# Mutations in a minibinder against a TerB family protein

A phenylalanine where a loop meets a helix marks this site on the target, a TerB family tellurite resistance protein from an Ignavibacteria bacterium. A 69-residue minibinder faces it with two helices. All structures and binding effects described here are computed, and none is measured.

Target sequence: MFTQDESNYLRGLIILAAVDRDITESERRFIMDIGKKLGFERRYCAESIEGVLNNEYLDQTIPVFSNPNTAEKFLQDCYRLAMVDNQLNFKEASWINVVAINNNILHVEFMEDS

Starting binder and first baseline: NPLTPEEEKERYIMFLLNIIEHLTIKLDQVKAEDPSSEEAAAEKEKQIRELREAIKKYKAKLSATIASP

The predicted pose of the binder on its target:
Amino acid sequence: MFTQDESNYLRGLIILAAVDRDITESERRFIMDIGKKLGFERRYCAESIEGVLNNEYLDQTIPVFSNPNTAEKFLQDCYRLAMVDNQLNFKEASWINVVAINNNILHVEFMEDS
Amino acid sequence: NPLTPEEEKERYIMFLLNIIEHLTIKLDQVKAEDPSSEEAAAEKEKQIRELREAIKKYKAKLSATIASP
């Protein structure tokens, strides 16, 4: 059974990757790896990615997490995802910052020291 | 072609500038609120302090990033 935070985590990463209507192989691999770590089946993650790309989907909601540590980790992963194929642009940056504000996380260490 | 270290630095600088811009807009919005109670006024003051602190931290990180080789 998956919590709302886990579902929002996976969905949020897919929304971010799909901002420009094109998810690269590196971005797909990143999302699939995170989905596996969260406990999602590989098939479910793949179908979720295709659902967002096909506009079948449900990407209206800014993710809001009940656990602030999860929200902070999510924001860090959003930055990593946006940088994975050097695709970070103003739309992606703005979306990440809107998520941070809506989760009341005003400062995040996006560049880890380790 | 993968990004050079200089290009990665430029993307991070763009990201930091975007953060600072969004936080500054939020700060101006909070400052403009007219609180309806003493409790609301205290919450407004707390938000202003936290937003100013966050902006200061990101500006410091921006300066350090620009200065790094």
């Amino acid at each position: 059974m998956f919590t709302q935070d886990e579902s929002n985590y996976l969905r949020g990463l897919i929304i971010l990757a799909a901002v420009d209507r094109d998810i690269t192989e590196s971005e797909r691999r990143f999302i699939m790896d995170i989905g596996k770590k969260l406990g999602f089946e590989r098939r479910y993650c793949a179908e979720s990615i295709e659902g967002v790309l096909n506009n079948e989907y449900l990407d209206q909601t800014i993710p809001v997490f009940s656990n602030p540590n999860t929200a902070e980790k999510f924001l860090q992963d959003c930055y990593r995802l946006a940088m994975v194929d050097n695709q970070l642009n103003f739309k992606e940056a703005s979306w990440i910052n809107v998520v941070a504000i809506n989760n009341n996380i005003l400062h995040v260490e996006f560049m880890e020291d380790s | 072609n993968p990004l050079t270290p200089e290009e990665e630095k430029e993307r991070y600088i763009m990201f930091l500038l975007n953060i600072i811009e969004h936080l500054t807009i939020k700060l101006d919005q909070v400052k403009a609120e007219d609180p309806s109670s003493e409790e609301a006024a205290a919450e407004k003051e707390k938000q202003i302090r936290e937003l100013r602190e966050a902006i200061k931290k990101y500006k410091a990180k921006l300066s350090a990033t620009i200065a790094s080789p």

## I19→S + A54→E

Predicted binding is greatly reduced. Binder I19 in helix 1 originally meets target N97 and F110, and A54 in helix 2 meets target L106. The variant cannot be placed reliably, perhaps because polar groups suit these contacts poorly.

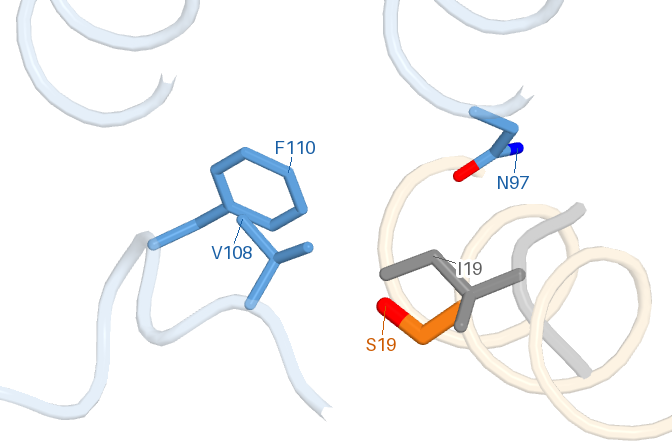
Binder I19→S, with the old side chain gray, the new one orange, and target N97, V108 and F110 blue. Throughout, dashed lines are the polar contacts of just the one model drawn; only those that persist from model to model count as bonds in the text.

## E8→R + Y12→K

The modelled interface improves, and this variant becomes the baseline. In helix 1, position 12 trades contact with target Y79 and M111 for a salt bridge to D113, which binder R8 also approaches. The added positive charge plausibly complements this acidic end of the target.

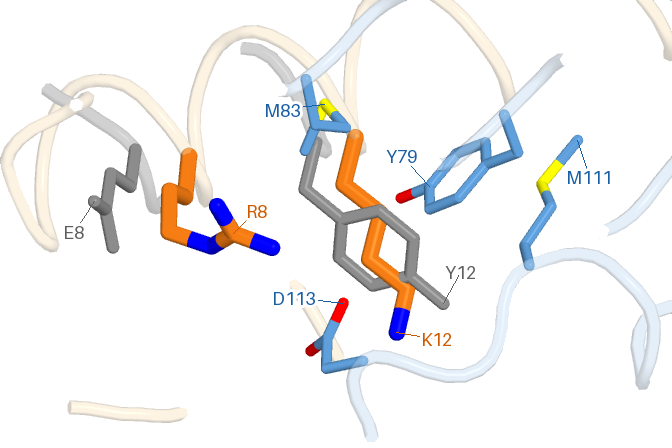
Binder E8→R + Y12→K with target Y79, M83, M111 and D113.

## F15→L + N18→A + K57→R

The modelled interface deteriorates sharply, leaving no dependable placement. In the baseline, helix 1 residue F15 nestles among target Y79, A82, A93, I96 and M111, while N18 hydrogen-bonds to target N97. Binder K57 only grazes target V108, so the other two mutations are likelier causes.

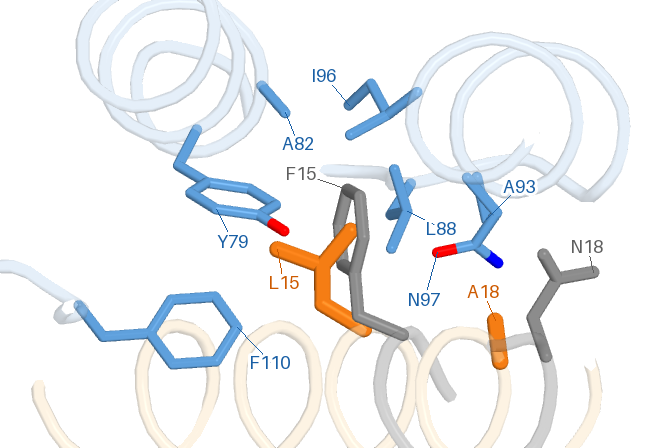
Binder F15→L + N18→A with target Y79, A93, I96 and N97.

## N1→T + R11→Y

Predicted binding is much reduced, and the binder's position becomes uncertain. Its terminal N1 is peripheral, but R11 in helix 1 hydrogen-bonds to the target backbone at A82 and D85. Tyrosine probably cannot reproduce that arrangement.

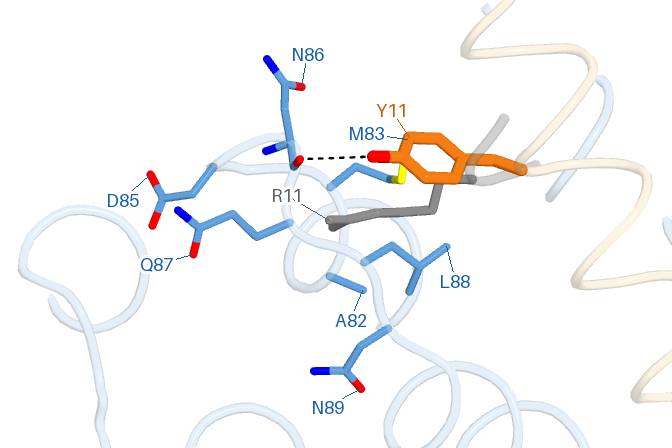
Binder R11→Y with target A82, M83, D85 and L88.

## F15→L + H22→Q

Here predicted binding is strongly reduced. The binder shifts, and L15 meets target F90 and A93 instead of the pocket around Y79. Further along helix 1, Q22 keeps contact with target V98 but loses histidine's contact with I101 and hydrogen bond to S94.

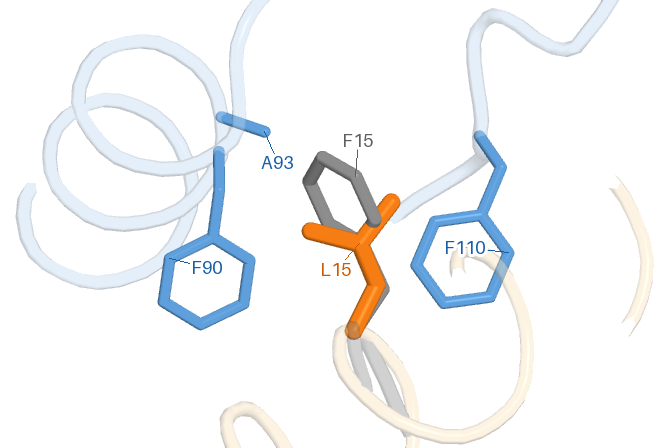
Binder F15→L with target F90, A93 and F110, the old binder overlaid on the new pose.

## E7→I + L16→A

The modelled interface deteriorates markedly. In baseline helix 1, E7 skims target N86 and L16 rests against target M111, whereas neither replacement holds a contact. Losing the hydrophobic cover on M111 may contribute, as may the lost bond from binder R11 to target A82.

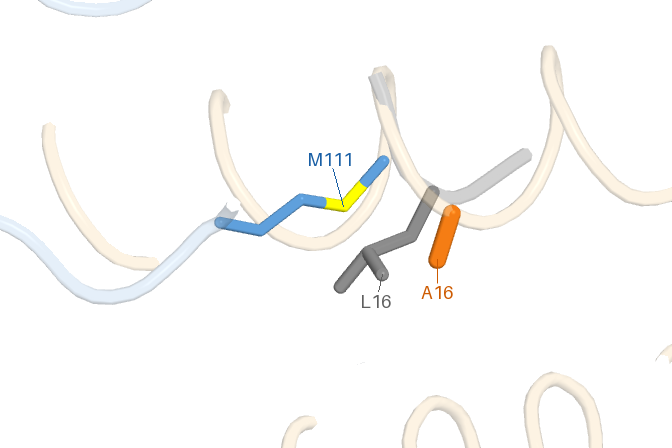
Binder L16→A with target M111.

## N18→A + D28→N + A40→S

Predicted binding is greatly reduced, with no reliable docking. Of the original residues, only binder N18 engages the target, at A93, S94 and N97. Its loss may matter, but indirect effects of the other mutations cannot be excluded.

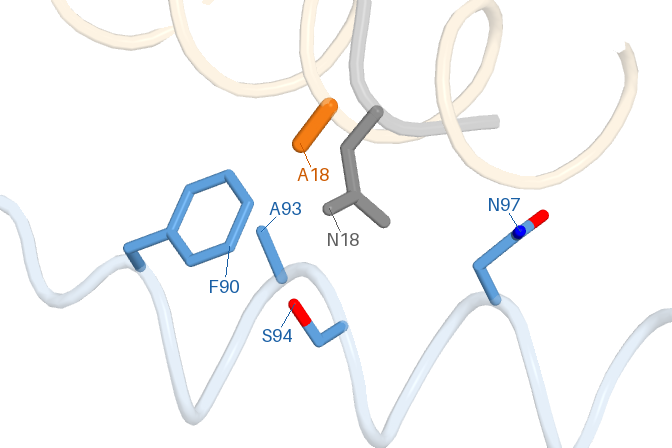
Binder N18→A with target F90, A93, S94 and N97.

## N18→L + Y58→V

The modelled interface deteriorates severely. Binder L18 retains target A93, but its side chain cannot hydrogen-bond to N97. In helix 2, the shorter V58 keeps target V108 while losing L106 and H107. Either mutation could be responsible.

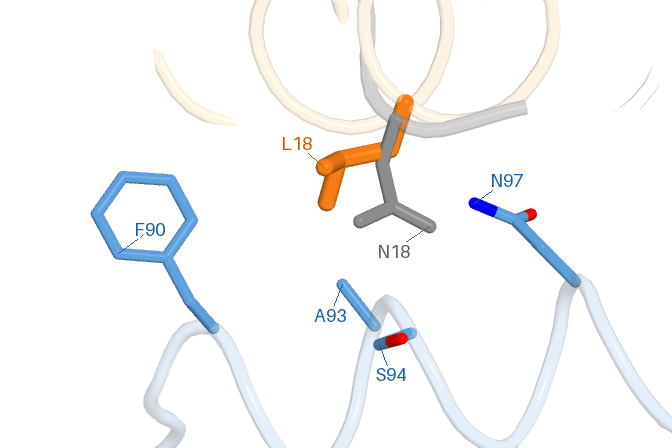
Binder N18→L with target F90, A93, S94 and N97.

## L3→K + K12→Q + L23→K

Predicted binding is sharply reduced, and no clear placement emerges. Lysines replace leucines that touch target M83 and N86 (loop residue L3) and I101 (helix 1 residue L23). Neutral Q12 also cannot keep the salt bridge to target D113, so several losses probably combine.

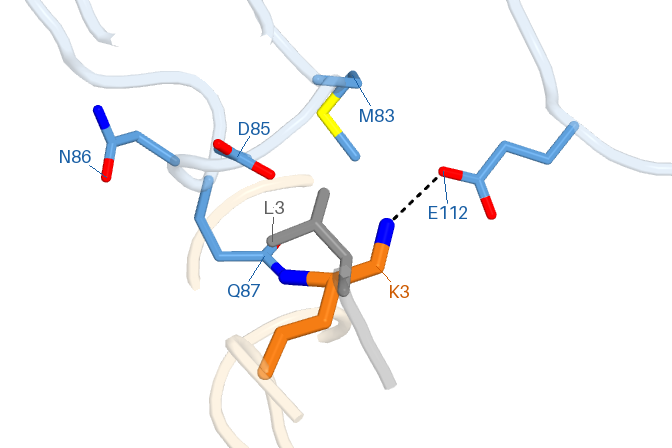
Binder L3→K with target M83, D85 and N86.

## R8→K + R11→D

The modelled interface deteriorates greatly. The binder moves, K8 holds no contact, and D11 merely brushes target F90. Aspartate cannot donate arginine's hydrogen bonds and may be repelled by target D85.

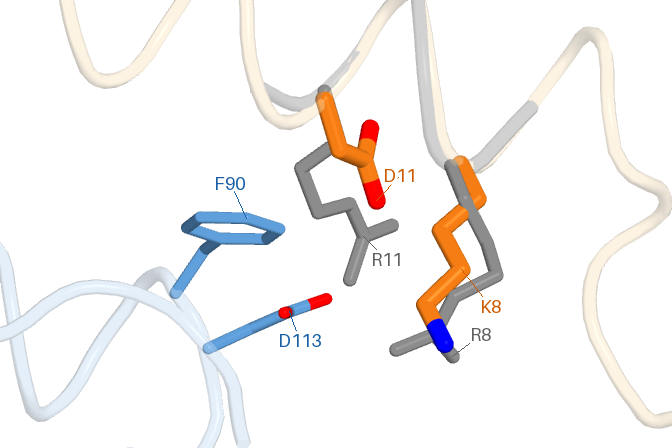
Binder R8→K + R11→D with target F90 and D113, the old binder overlaid on the new pose.

## I19→V + Y58→K

Predicted binding is reduced. Binder V19 still meets target N97, but K58 only skirts the L106–V108 stretch of the target and loses tyrosine's bond to the H107 backbone. The binder shifts, suggesting that the aromatic ring helps to seat it.

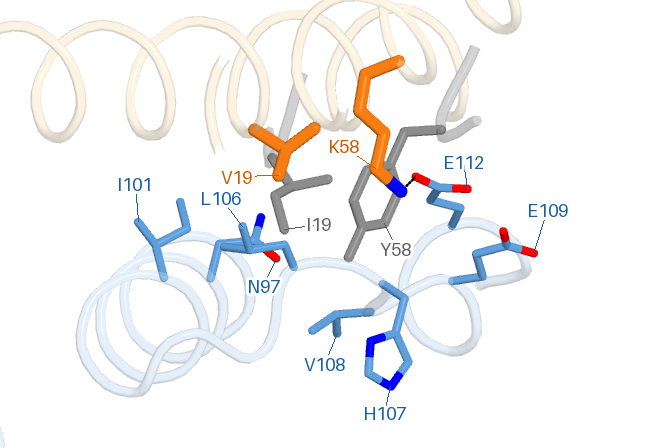
Binder I19→V + Y58→K with target N97, L106, H107 and V108.

## N18→A + I19→G + S63→A

Predicted binding is greatly improved, and all three mutations enter the baseline. Binder A18 gives up the bond to target N97 and lies against F90 and A93. G19 scarcely reaches target N97, and position 63 in helix 2 stays out of contact.

Smaller side chains may let helix 1 settle closer, consistent with new contacts from binder K26 and L51 to target I101 and L106, respectively. Since N18→A also appears in two much poorer variants, its value seems to depend on the accompanying mutations.

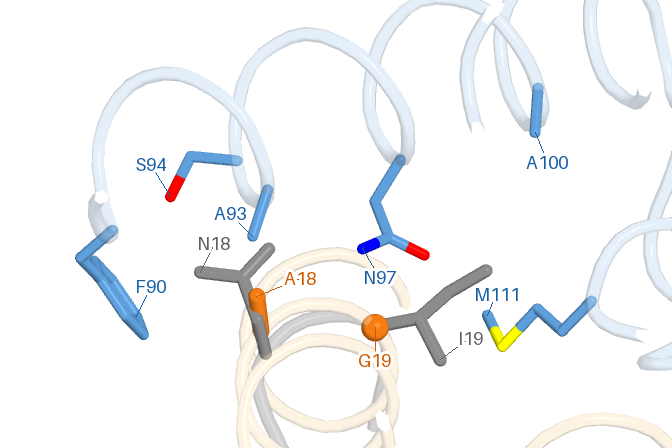
Binder N18→A + I19→G with target F90, A93 and N97.

## R11→Y + A54→Y

The modelled interface deteriorates. Binder Y11 preserves contact with target M83, N86 and L88 but loses the backbone bonds to A82 and D85. Y54 reaches target H107 as well as L106, yet its bulk may explain why binder L51 leaves L106.

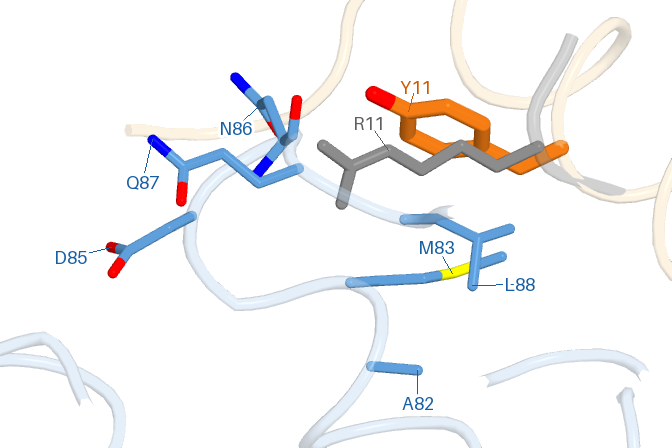
Binder R11→Y with target A82, M83, D85, N86 and L88.

## F15→L + H22→Q

This time predicted binding is improved, and the pair joins the baseline. Binder L15 stays in phenylalanine's pocket, against target Y79, L88, A93, I96 and M111. Q22 loses the bond to target S94 but lies along S94, N97 and V98, while binder Y58 gains a hydrogen bond to N97. The reversal from the earlier result suggests that the small residues at 18 and 19 let this pair fit.

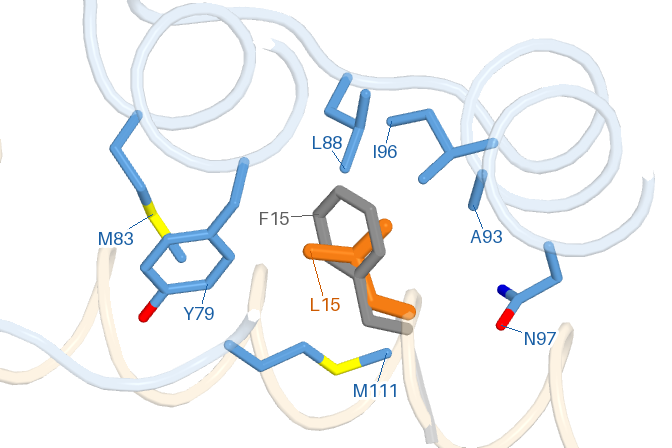
Binder F15→L with target Y79, L88, A93, I96 and M111.

## N1→L + R11→N

Predicted binding is essentially unchanged, so the baseline stands. Binder position 1 remains peripheral. N11 lacks arginine's salt bridge to target D85 but bonds to the backbone of A82, N86 and L88, suggesting that hydrogen bonding matters more here than charge.

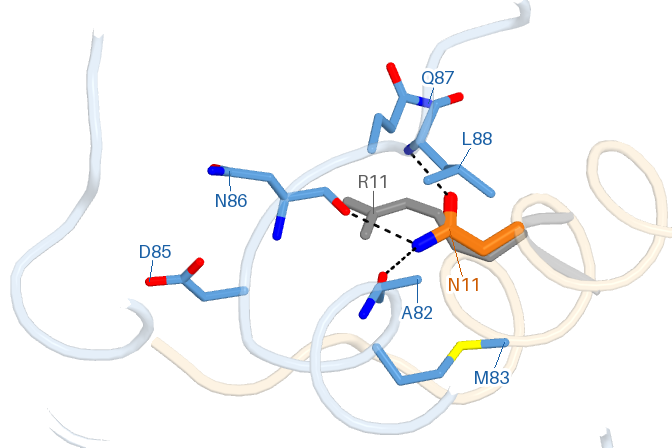
Binder R11→N with target A82, D85, N86 and L88.

## L17→R + E21→R + L23→R

These helix 1 mutations leave predicted binding about unchanged and are not carried forward. Positions 17 and 21 stay beside target F90. R23 keeps target I101 and adds hydrogen bonds to N97 and the I105 and L106 backbone, possibly offset by binder Y58 losing its bond to N97.

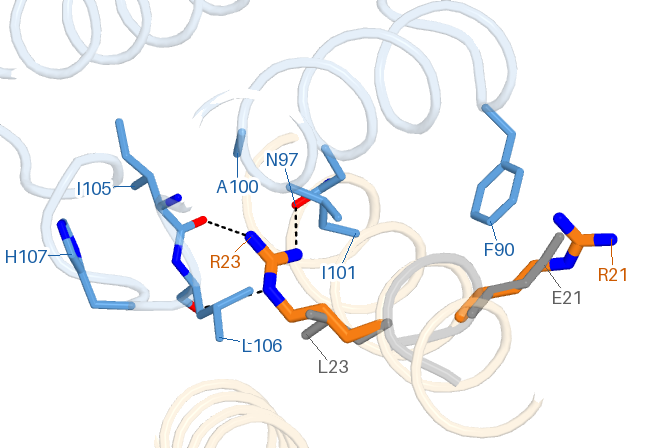
Binder E21→R + L23→R with target F90, N97, I101 and L106.

## The final design and what the target favors

The best design carries E8→R + Y12→K + F15→L + N18→A + I19→G + H22→Q + S63→A. Its interface is modelled with confidence, and predicted binding is greatly improved over the start.

Final sequence: NPLTPEERKERKIMLLLAGIEQLTIKLDQVKAEDPSSEEAAAEKEKQIRELREAIKKYKAKLAATIASP

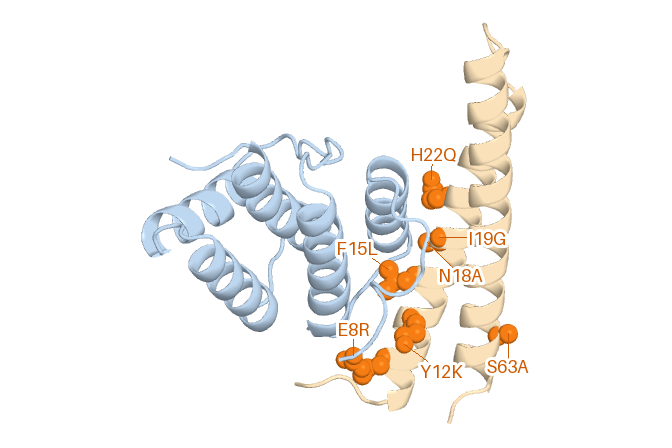
The final complex, with the target pale blue, the binder pale orange and side chains that differ from the start as orange spheres.

The predictions favor a hydrophobic core on helix 1, with binder M14, L15 and L16 covering target Y79, L88, F90, A93 and M111. Next to it they favor small residues at 18 and 19 together, and the L15 and Q22 pair helps only in the design that has them. Position 11 appears to need a hydrogen-bond donor, such as arginine or asparagine, that fits the target backbone from A82 to L88. Positive charges at 8 and 12 suit target D113, while L51, A54 and Y58 in helix 2 cover target L106 and V108.

The predictions disfavor variants with aspartate or tyrosine at 11, alanine at 16, or valine or lysine at 58. Because every variant combines mutations, these preferences are inferences, and a mutation that fares poorly on one baseline can merit another test once its neighbours change.